# Antibody Fv variants against glutathione peroxidase

Target, glutathione peroxidase: MKSLALAFALCLGAAPALAESAYDFSFEKLEGGELPLAAYKGKVLVVVNTASFCGFTDQYKGMVKLWDAYKDKGVIVIGVPSDDFDQEPGSNAEIKEFCELTYGVDFPMAGKTHVIGKDAHPFYKWAATSFGEDQVPSWNFHKYLIGQDGQIVDSYSAFTGPTGLSGAIDKLLAAPKS

Starting Fv: VH: QVQLQESGPGLVKPSETLSLTCTVSGFSLKNQNLHWVRQAPGKGLEWLGVIEGGIITIYNTPFTSRLTISVDTSKNQFSLKLSSVTAADTAVYYCARLGSSGSDHWGQGTLVTVSS VL: EIVLTQSPDFQSVTPKEKVTITCRASQSIVFALHWYQQKPDQSPKLLIKHAKTLVSGIPSRFSGSGSGTDFTLTINSLEAEDAATYYCQQRIGGPATFGQGTKLEIK

The predicted pose of the binder on its target:
Amino acid sequence: MKSLALAFALCLGAAPALAESAYDFSFEKLEGGELPLAAYKGKVLVVVNTASFCGFTDQYKGMVKLWDAYKDKGVIVIGVPSDDFDQEPGSNAEIKEFCELTYGVDFPMAGKTHVIGKDAHPFYKWAATSFGEDQVPSWNFHKYLIGQDGQIVDSYSAFTGPTGLSGAIDKLLAAPKS
Amino acid sequence: QVQLQESGPGLVKPSETLSLTCTVSGFSLKNQNLHWVRQAPGKGLEWLGVIEGGIITIYNTPFTSRLTISVDTSKNQFSLKLSSVTAADTAVYYCARLGSSGSDHWGQGTLVTVSS
Amino acid sequence: EIVLTQSPDFQSVTPKEKVTITCRASQSIVFALHWYQQKPDQSPKLLIKHAKTLVSGIPSRFSGSGSGTDFTLTINSLEAEDAATYYCQQRIGGPATFGQGTKLEIK
């Protein structure tokens, strides 16, 4: 921990800042360039690690359905391809072609990213420490649900299809903003 | 050094359960794609199934009712059980780690004969 | 089930010749196609992964090509040690399958 020294900035009338939220992180876009989550500040995020050559890859259909149902309601679906489970061998260009041609994916996609272990992307390291190391991706198509305050509300394994999150999303969308 | 070694009975009676164990070394069983493949004498390779990440199993369609693949991480082992065997199940059985990023690693194979 | 059909089933070849083995999938497998070599009484040995990627330690006379449904293994300047049976395998997700095999013999 580095900046808890400013927790001793004591009582300038400011509480010590919490370290991070989901919006503090950025991925590389699948097609190149940055995908900063700060662009989605105040929105519900559904972050799903993916793979092209997995038995669960048909879950892309559910992700598209979820995206179509909620994209105009303040919800962002984000796919994060990863070869950490040894089922995503393609380049970013090959992944993009596969997702577009096979599933019609039009929600934001990151470039190929590490989601577990010491080389995990900072978002996934933050998720592990802030939400629980027992809640890290155990396989492809793990989902993090992130509320409008940028904090993780829940996680779901590959055994929960993406449209299974609709109830939790509706609950978040119905809650009063503070 | 990554190694896989099949073990189990070389002879199984018809209608009984064939049970094999693959003992691994040089890698953790977590986050791995661990396969069983067999080859009847003089025949081609036949993929039986995979256990992915120690929890997700996918079986070749003809075997879905008879085949169980499981992992025991405490012993660095994964196993195959094939119920209700017949002479058609006589084969060399291989365990393997088949990855996309790394090299394949195969066991030496073990012959299992189904005979009364 | 995704069926892989290899051609030819058998080929007798002269050393130093070029050999071409094809594998046709019953539906698109993108590039999730792997080539194996198997010699008598040995485990299969991976030669080419993902249609085109030569595995480390495999001689450069082996190459792979194709995508979608049509794939080719090529052996440039065949050597005597290349006498073996060759299999294609798909692992696009779901159940994997092998082709029926292609046996190469040296004249």
């Amino acid at each position: 921990m580095k900046s808890l020294a400013l927790a001793f900035a004591l009582c300038l009338g400011a509480a010590p800042a919490l370290a991070e939220s989901a919006y503090d992180f950025s991925f590389e876009k699948l097609e190149g360039g940055e995908l900063p989550l700060a662009a989605y500040k105040g929105k519900v995020l559904v972050v799903v690690n993916t793979a092209s050559f997995c038995g669960f890859t048909d879950q892309y259909k559910g992700m598209v359905k979820l995206w179509d149902a909620y994209k105009d309601k303040g919800v962002i679906v984000i796919g994060v391809p990863s070869d950490d489970f040894d089922q995503e061998p393609g380049s970013n260009a090959e992944i993009k072609e596969f997702c577009e041609l096979t599933y019609g994916v039009d929600f934001p996609m990151a470039g190929k990213t590490h989601v577990i272990g010491k080389d995990a992307h900072p978002f996934y390291k933050w998720a592990a420490t802030s939400f629980g190391e027992d809640q890290v991706p155990s396989w492809n198509f793990h989902k993090y649900l992130i509320g409008q305050d940028g904090q993780i509300v829940d996680s779901y394994s590959a055994f929960t299809g993406p449209t299974g999150l609709s109830g939790a999303i509706d609950k978040l969308l119905a809650a009063p903003k503070s | 050094q990554v190694q896989l070694q099949e073990s189990g009975p070389g002879l199984v009676k018809p209608s009984e359960t064939l049970s094999l164990t693959c003992t691994v070394s040089g890698f953790s069983l977590k986050n791995q794609n661990l396969h069983w493949v067999r080859q009847a004498p003089g025949k081609g390779l036949e993929w039986l199934g995979v256990i992915e990440g120690g929890i997700i199993t996918i079986y070749n369609t003809p075997f879905t009712s008879r085949l169980t693949i499981s992992v025991d991480t405490s012993k660095n082992q994964f196993s195959l059980k094939l119920s209700s065997v017949t002479a058609a199940d006589t084969a060399v059985y291989y365990c393997a780690r088949l990855g996309s990023s790394g090299s394949d690693h195969w066991g030496q194979g073990t012959l299992v004969t189904v005979s009364s | 089930e995704i069926v892989l059909t290899q051609s030819p089933d058998f080929q007798s070849v002269t050393p130093k010749e070029k050999v071409t083995i094809t594998c046709r999938a019953s539906q698109s497998i993108v590039f999730a196609l792997h080539w194996y070599q198997q010699k008598p009484d040995q485990s299969p040995k991976l030669l080419i992964k993902h249609a085109k990627t030569l595995v480390s330690g495999i001689p450069s006379r082996f190459s792979g090509s194709g995508s979608g449904t049509d794939f080719t293994l090529t052996i440039n300047s065949l050597e005597a040690e290349d006498a073996a049976t060759y299999y294609c395998q798909q692992r696009i997700g779901g159940p994997a399958t092998f082709g029926q095999g292609t046996k190469l013999e040296i004249k």

All structures and binding effects described here were computed, and none was tested experimentally.

## CDR-H3 and the light-chain loops

The first variant combined H:L98H and L:I92F (H: and L: mark the Fv chains, each numbered sequentially; target residues have no prefix). In predicted binding, it was a step backward from the starting design, which remained the incumbent. H:Leu98 had made no consistent contact, whereas L:Ile92 had rested against target Phe53. The variant could not be placed reliably, leaving its contacts unknown.

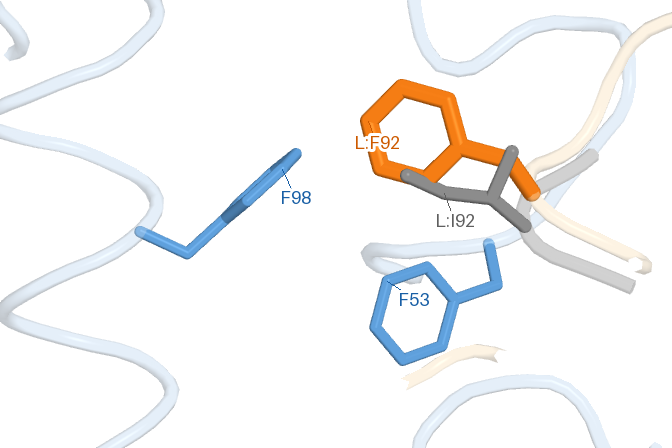
L:I92F near target Phe53 and Phe98, with the old side chain gray, the new one orange and target residues blue. In every panel, a dashed line is a polar contact in that particular model; some don't hold up in repeat predictions, and the text doesn't count them.

Following L:A32R and L:I92T, the modeled complex showed impaired binding. Both original residues had touched Phe53, and no dependable pose emerged. Charged and polar replacements may have suited that aromatic ring poorly.

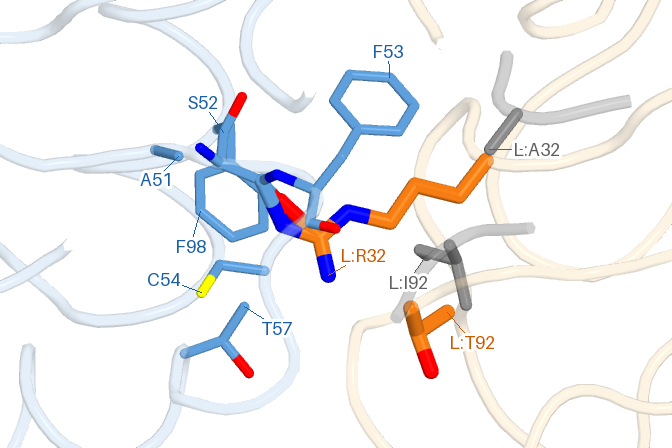
L:A32R and L:I92T with target Phe53, Cys54 and their neighbors.

Against the incumbent, H:S101G with L:A32V was predicted to leave the Fv a poorer binder. Glycine removed a hydroxyl that had hydrogen-bonded to Asp86, while valine added bulk beside Phe53. Either could have mattered, but the new pose was uncertain.

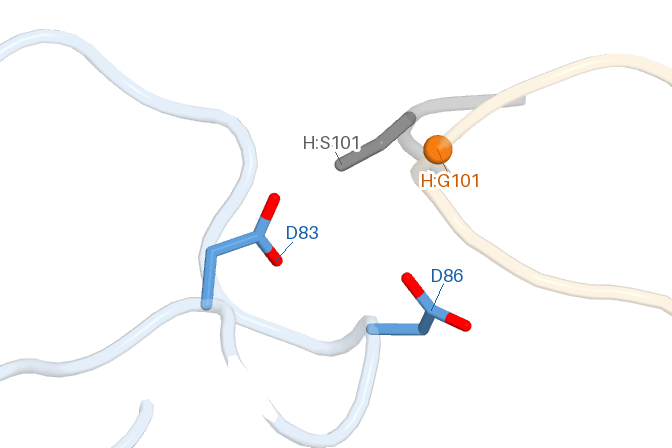
H:S101G beside target Asp83 and Asp86.

## CDR-H2 and the surrounding loops

In predicted binding, H:I56L with L:H50W was a large improvement, and both mutations were carried forward. H:Leu56 kept the isoleucine's contact with Phe56 and exchanged Trp139 for Gly55. L:Trp50 reached Phe53 as well as the histidine's partner Pro89, suggesting that the larger ring bridged these nonpolar residues. Elsewhere, H:Glu52 gained a hydrogen bond to the Gly55 backbone and H:Ile55 met Phe56, while H:Asn33 lost its bond to the Phe85 backbone and L:Val30 left Phe98. Neither mutation could be credited alone.

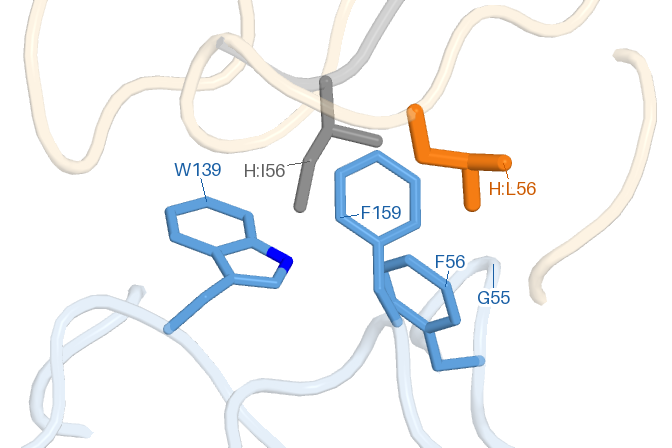
H:I56L among target Gly55, Phe56, Trp139 and Phe159.

After L:V30W and L:G93Y, computed binding was severely impaired. L:Val30 had lain against Phe53, and L:Gly93 had shared a main-chain hydrogen bond with Gly55. Two large rings may have crowded this close approach, although no reliable pose was available to confirm it.

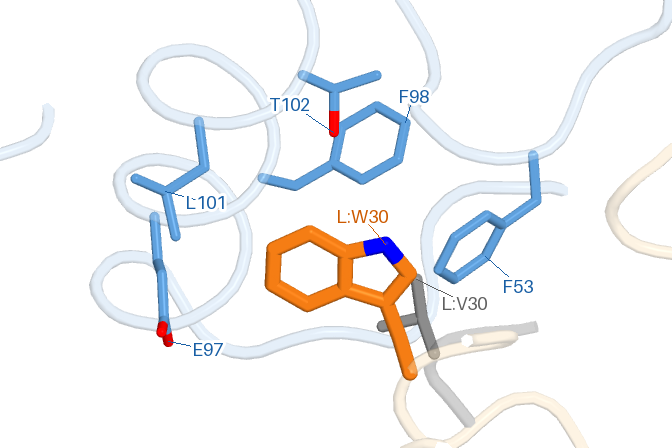
L:V30W with target Phe53, Glu97, Phe98, Leu101 and Thr102.

H:S101R with L:R91Y was predicted to yield a poorer binder than the incumbent. H:Arg101 retained the bond from its backbone to Asp86 but traded serine's side-chain bond to that residue for one to the Asp84 backbone. L:Tyr91, like the arginine, only grazed Phe53, Gly55 and Gln87. These contacts did not clearly explain the decline.

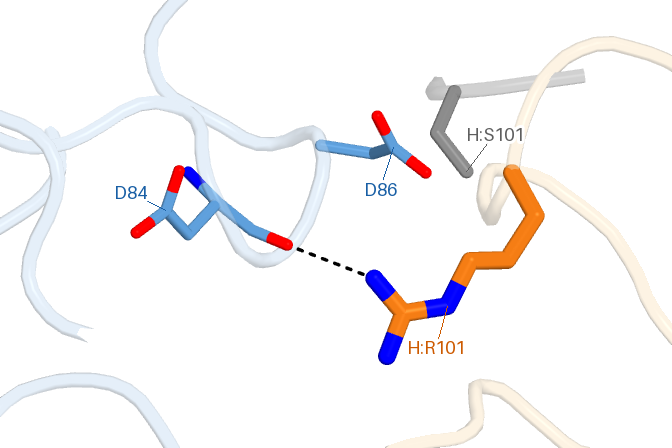
H:S101R near target Asp84 and Asp86, with the old binder superposed on the new pose.

In modeled binding, H:I55L with H:S101H was an improvement, and this variant became the incumbent. H:Leu55 added Trp139 and Phe159 to the isoleucine's contact with Phe56. H:His101 preserved serine's hydrogen bonding to Asp86, bonded to the Asp83 backbone and lay against both aspartates. Fuller packing at either site could have contributed.

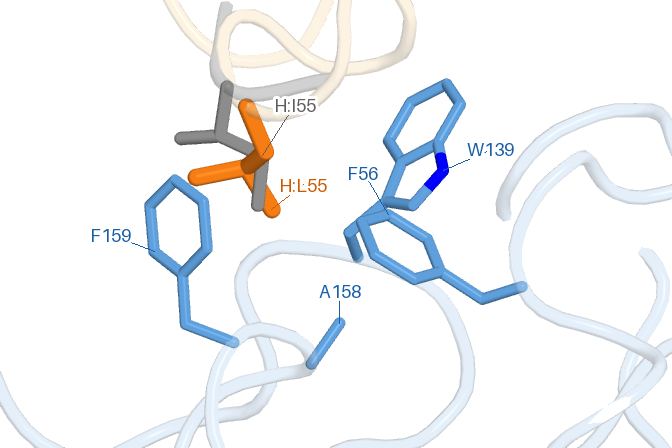
H:I55L among target Phe56, Trp139, Ala158 and Phe159.

Following H:L55Y and L:R91W, predicted binding was greatly impaired. H:Leu55 had nestled among Phe56, Trp139 and Phe159, while L:Arg91 had only brushed Gly55 and Gln87. The variant had no trustworthy pose, perhaps because rigid rings could not fit where aliphatic chains had.

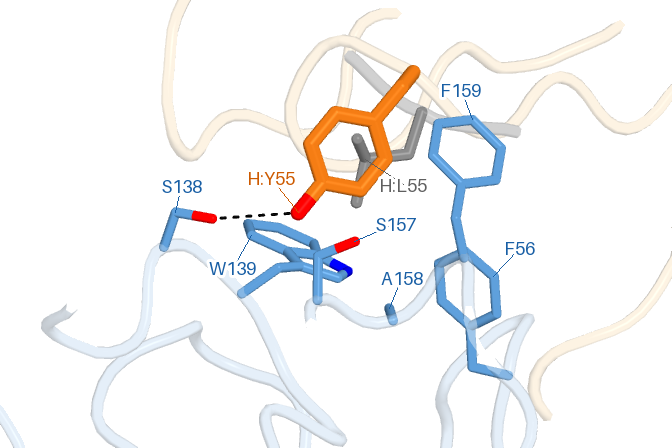
H:L55Y with target Phe56, Trp139, Phe159 and nearby residues.

H:G53T with L:G93R was expected to make a far poorer binder. H:Gly53 had skirted Trp139, and L:Gly93 the stretch from Phe53 to Gly55. The new geometry was unresolved, but adding side chains may have crowded these sites or strained the loops.

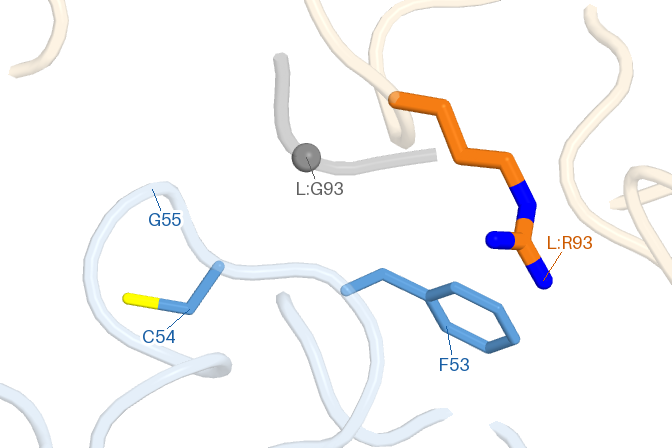
L:G93R beside target Phe53, Cys54 and Gly55, with the variant superposed on the earlier pose.

## CDR-H1 and the Trp139 surface

In predicted binding, H:N31A with H:G54L improved on the incumbent, and both mutations were kept. H:Asn31 had contacted Ser138 and Trp139, whereas alanine touched Phe85 and Trp139, a plausible setting for a methyl group. H:Asn33 also gained a hydrogen bond to Gln87. H:Leu54, like the glycine, made no persistent contact, though an indirect contribution remained possible.

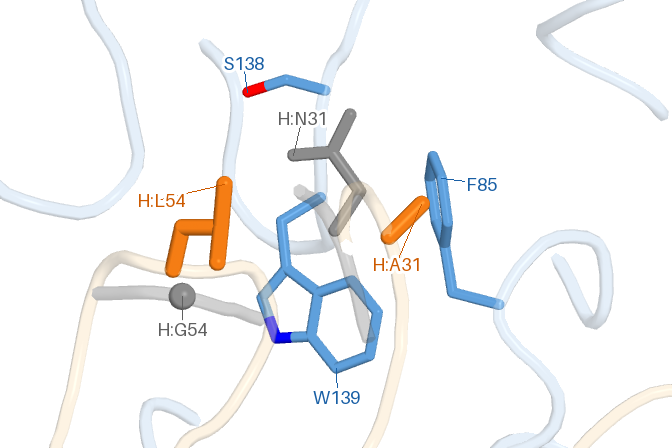
H:N31A and H:G54L with target Phe85, Ser138 and Trp139.

With H:A31D and H:L56Y, the modeled complex showed sharply impaired binding, and its arrangement was uncertain. Aspartate may have introduced an unfavorable charge beside Phe85 and Trp139, and tyrosine may have overfilled the leucine's place against Gly55 and Phe56.

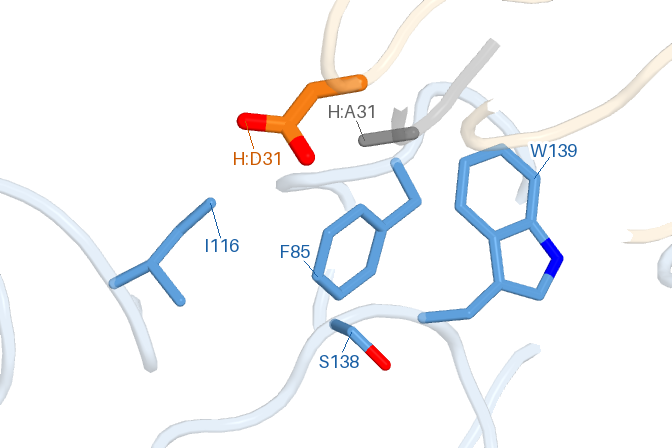
H:A31D near target Phe85, Ile116, Ser138 and Trp139.

H:A31F with L:I92M was predicted to leave a weaker binder. H:Phe31 still touched Phe85 but met Ser138 in place of Trp139, while L:Met92 maintained the contact with Phe53. The ring may have fitted less well than alanine, although methionine's flexibility could also have carried a cost.

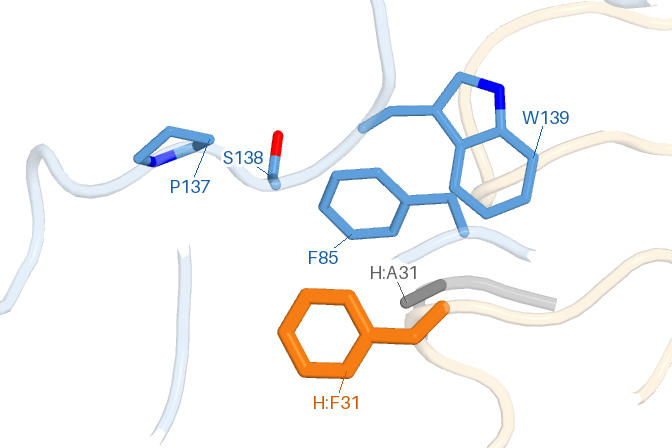
H:A31F near target Phe85, Pro137, Ser138 and Trp139.

In computed binding, H:N33V with H:E52F was a large step backward. Both original residues had hydrogen-bonded to Gln87 and leaned on Trp139, and H:Glu52 had also bonded to Trp139 and the Gly55 backbone. No credible pose was obtained, plausibly because nonpolar side chains could not sustain that network.

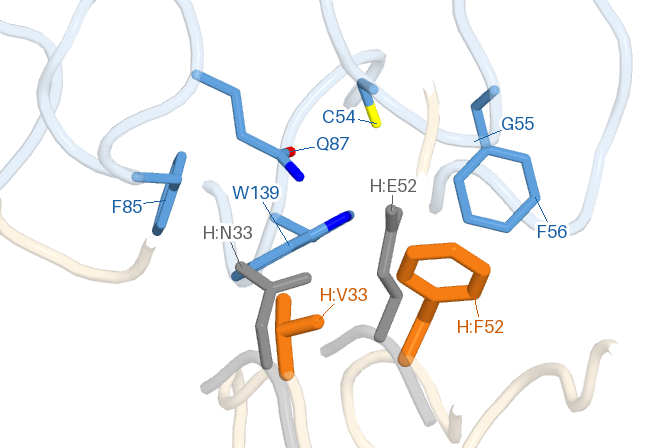
H:N33V and H:E52F around target Gly55, Gln87 and Trp139, with the variant superposed on the earlier pose.

## The Phe53 loop and the heavy-chain hydrogen bonds

Following the reversions H:H101S and L:W50H, predicted binding was impaired. In the incumbent, H:His101 bonded to Asp86 only through its backbone. Serine added bonds to Asp83 and Asp86, and H:Ser100 gained bonds to Asp86. However, L:His50 kept Pro89 while losing Phe53, and H:Glu52 lost its bond to Trp139. The added polar contacts apparently did not compensate.

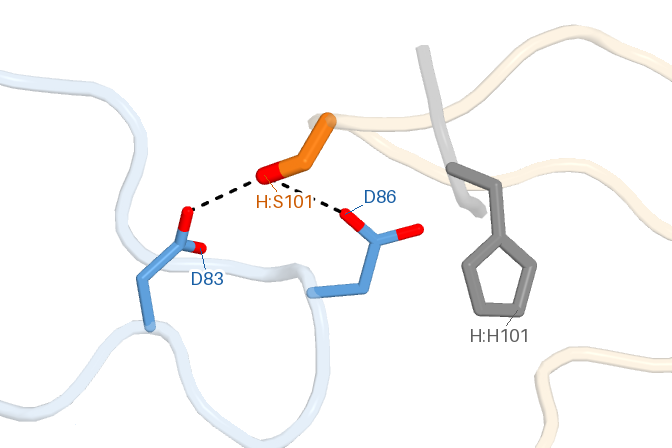
H:H101S beside target Asp83 and Asp86, with the old binder superposed on the new pose.

Against the incumbent, H:N33E with L:G93T was predicted to give a poorer binder. H:Glu33 retained the asparagine's contacts with Gln87 and Trp139, and L:Thr93 pressed against Phe53 and Cys54, which glycine had merely skimmed. CDR-H3 also gained contacts with Asp83 and Asp86, so the contacts left the decline unexplained.

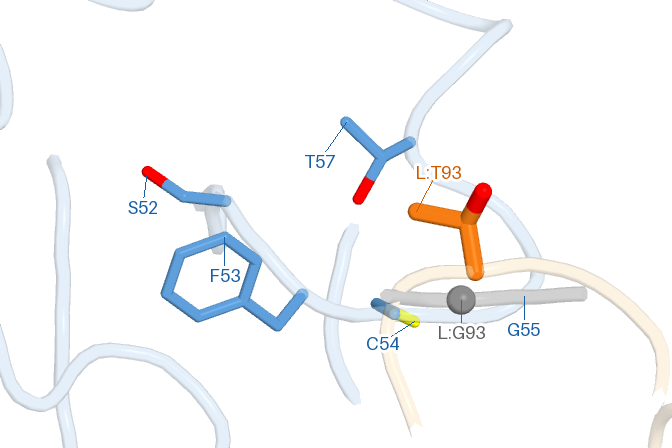
L:G93T with target Phe53, Cys54, Gly55 and their neighbors.

In modeled binding, H:Q32H with L:G93P was a step backward. H:His32, like the glutamine, scarcely reached Trp139, while proline met Phe53 and Cys54 more fully than glycine had. Trp139 lost its packing with H:Ala31 and its hydrogen bond to H:Glu52, which may have outweighed that gain.

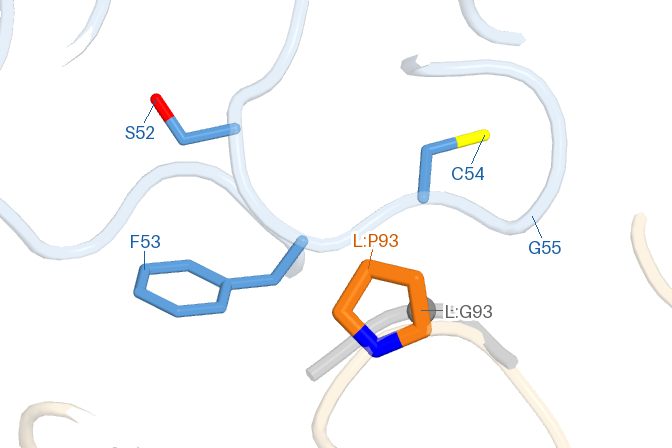
L:G93P beside target Ser52, Phe53, Cys54 and Gly55.

After H:E52H and L:W50M, computed binding was strongly impaired, and the Fv could not be positioned reliably. Histidine probably could not reproduce the glutamate's bonds to Gly55, Gln87 and Trp139, and methionine lacked the broad ring that had spanned Phe53 and Pro89.

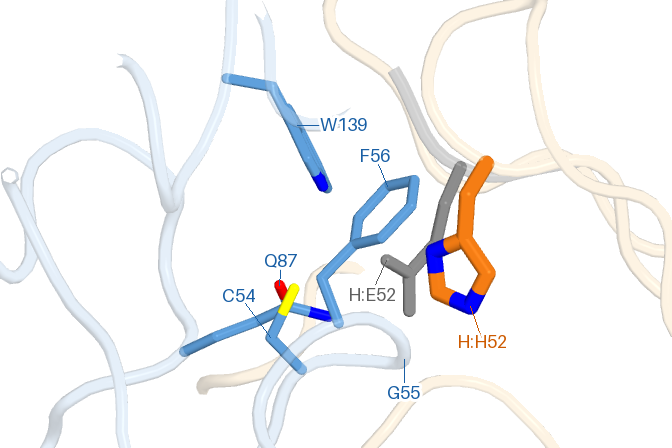
H:E52H near target Gly55, Gln87 and Trp139, with the variant superposed on the earlier pose.

## The interface as a whole

The best design carried H:N31A, H:G54L, H:I55L, H:I56L, H:S101H and L:H50W. It was predicted to bind far better than the starting Fv, and its interface was modeled with confidence.

Final Fv: VH: QVQLQESGPGLVKPSETLSLTCTVSGFSLKAQNLHWVRQAPGKGLEWLGVIEGLLLTIYNTPFTSRLTISVDTSKNQFSLKLSSVTAADTAVYYCARLGSHGSDHWGQGTLVTVSS VL: EIVLTQSPDFQSVTPKEKVTITCRASQSIVFALHWYQQKPDQSPKLLIKWAKTLVSGIPSRFSGSGSGTDFTLTINSLEAEDAATYYCQQRIGGPATFGQGTKLEIK

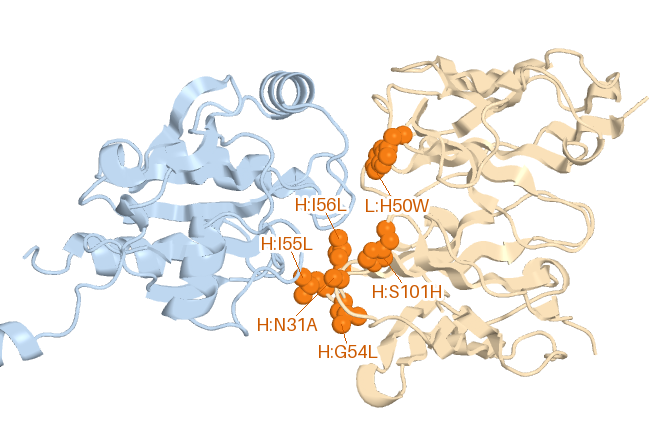
The final complex, with the target pale blue, the binder pale orange and side chains that differ from the start as orange spheres.

Because mutations came in pairs, preferences at single positions remained inferences. The predictions favored nonpolar coverage of the target's aromatic residues: leucines at H:55 and H:56 against Phe56, a small alanine at H:31 against Phe85 and Trp139, and tryptophan at L:50 across Phe53 and Pro89. L:Val30, L:Phe31, L:Ala32 and L:Ile92 completed the packing around Phe53. The favored polar contacts ran from H:Asn33 to Gln87, from H:Glu52 to Gly55, Gln87 and Trp139, and from the H:His101 backbone to Asp86.

The predictions argued against replacing H:Asn33, H:Glu52 or the glycines at H:53 and L:93, and against charge at H:31 or L:32. Although the target surface was rich in rings, they also disfavored variants with new aromatic side chains at H:31, H:55, H:56, L:30, L:91 or L:92.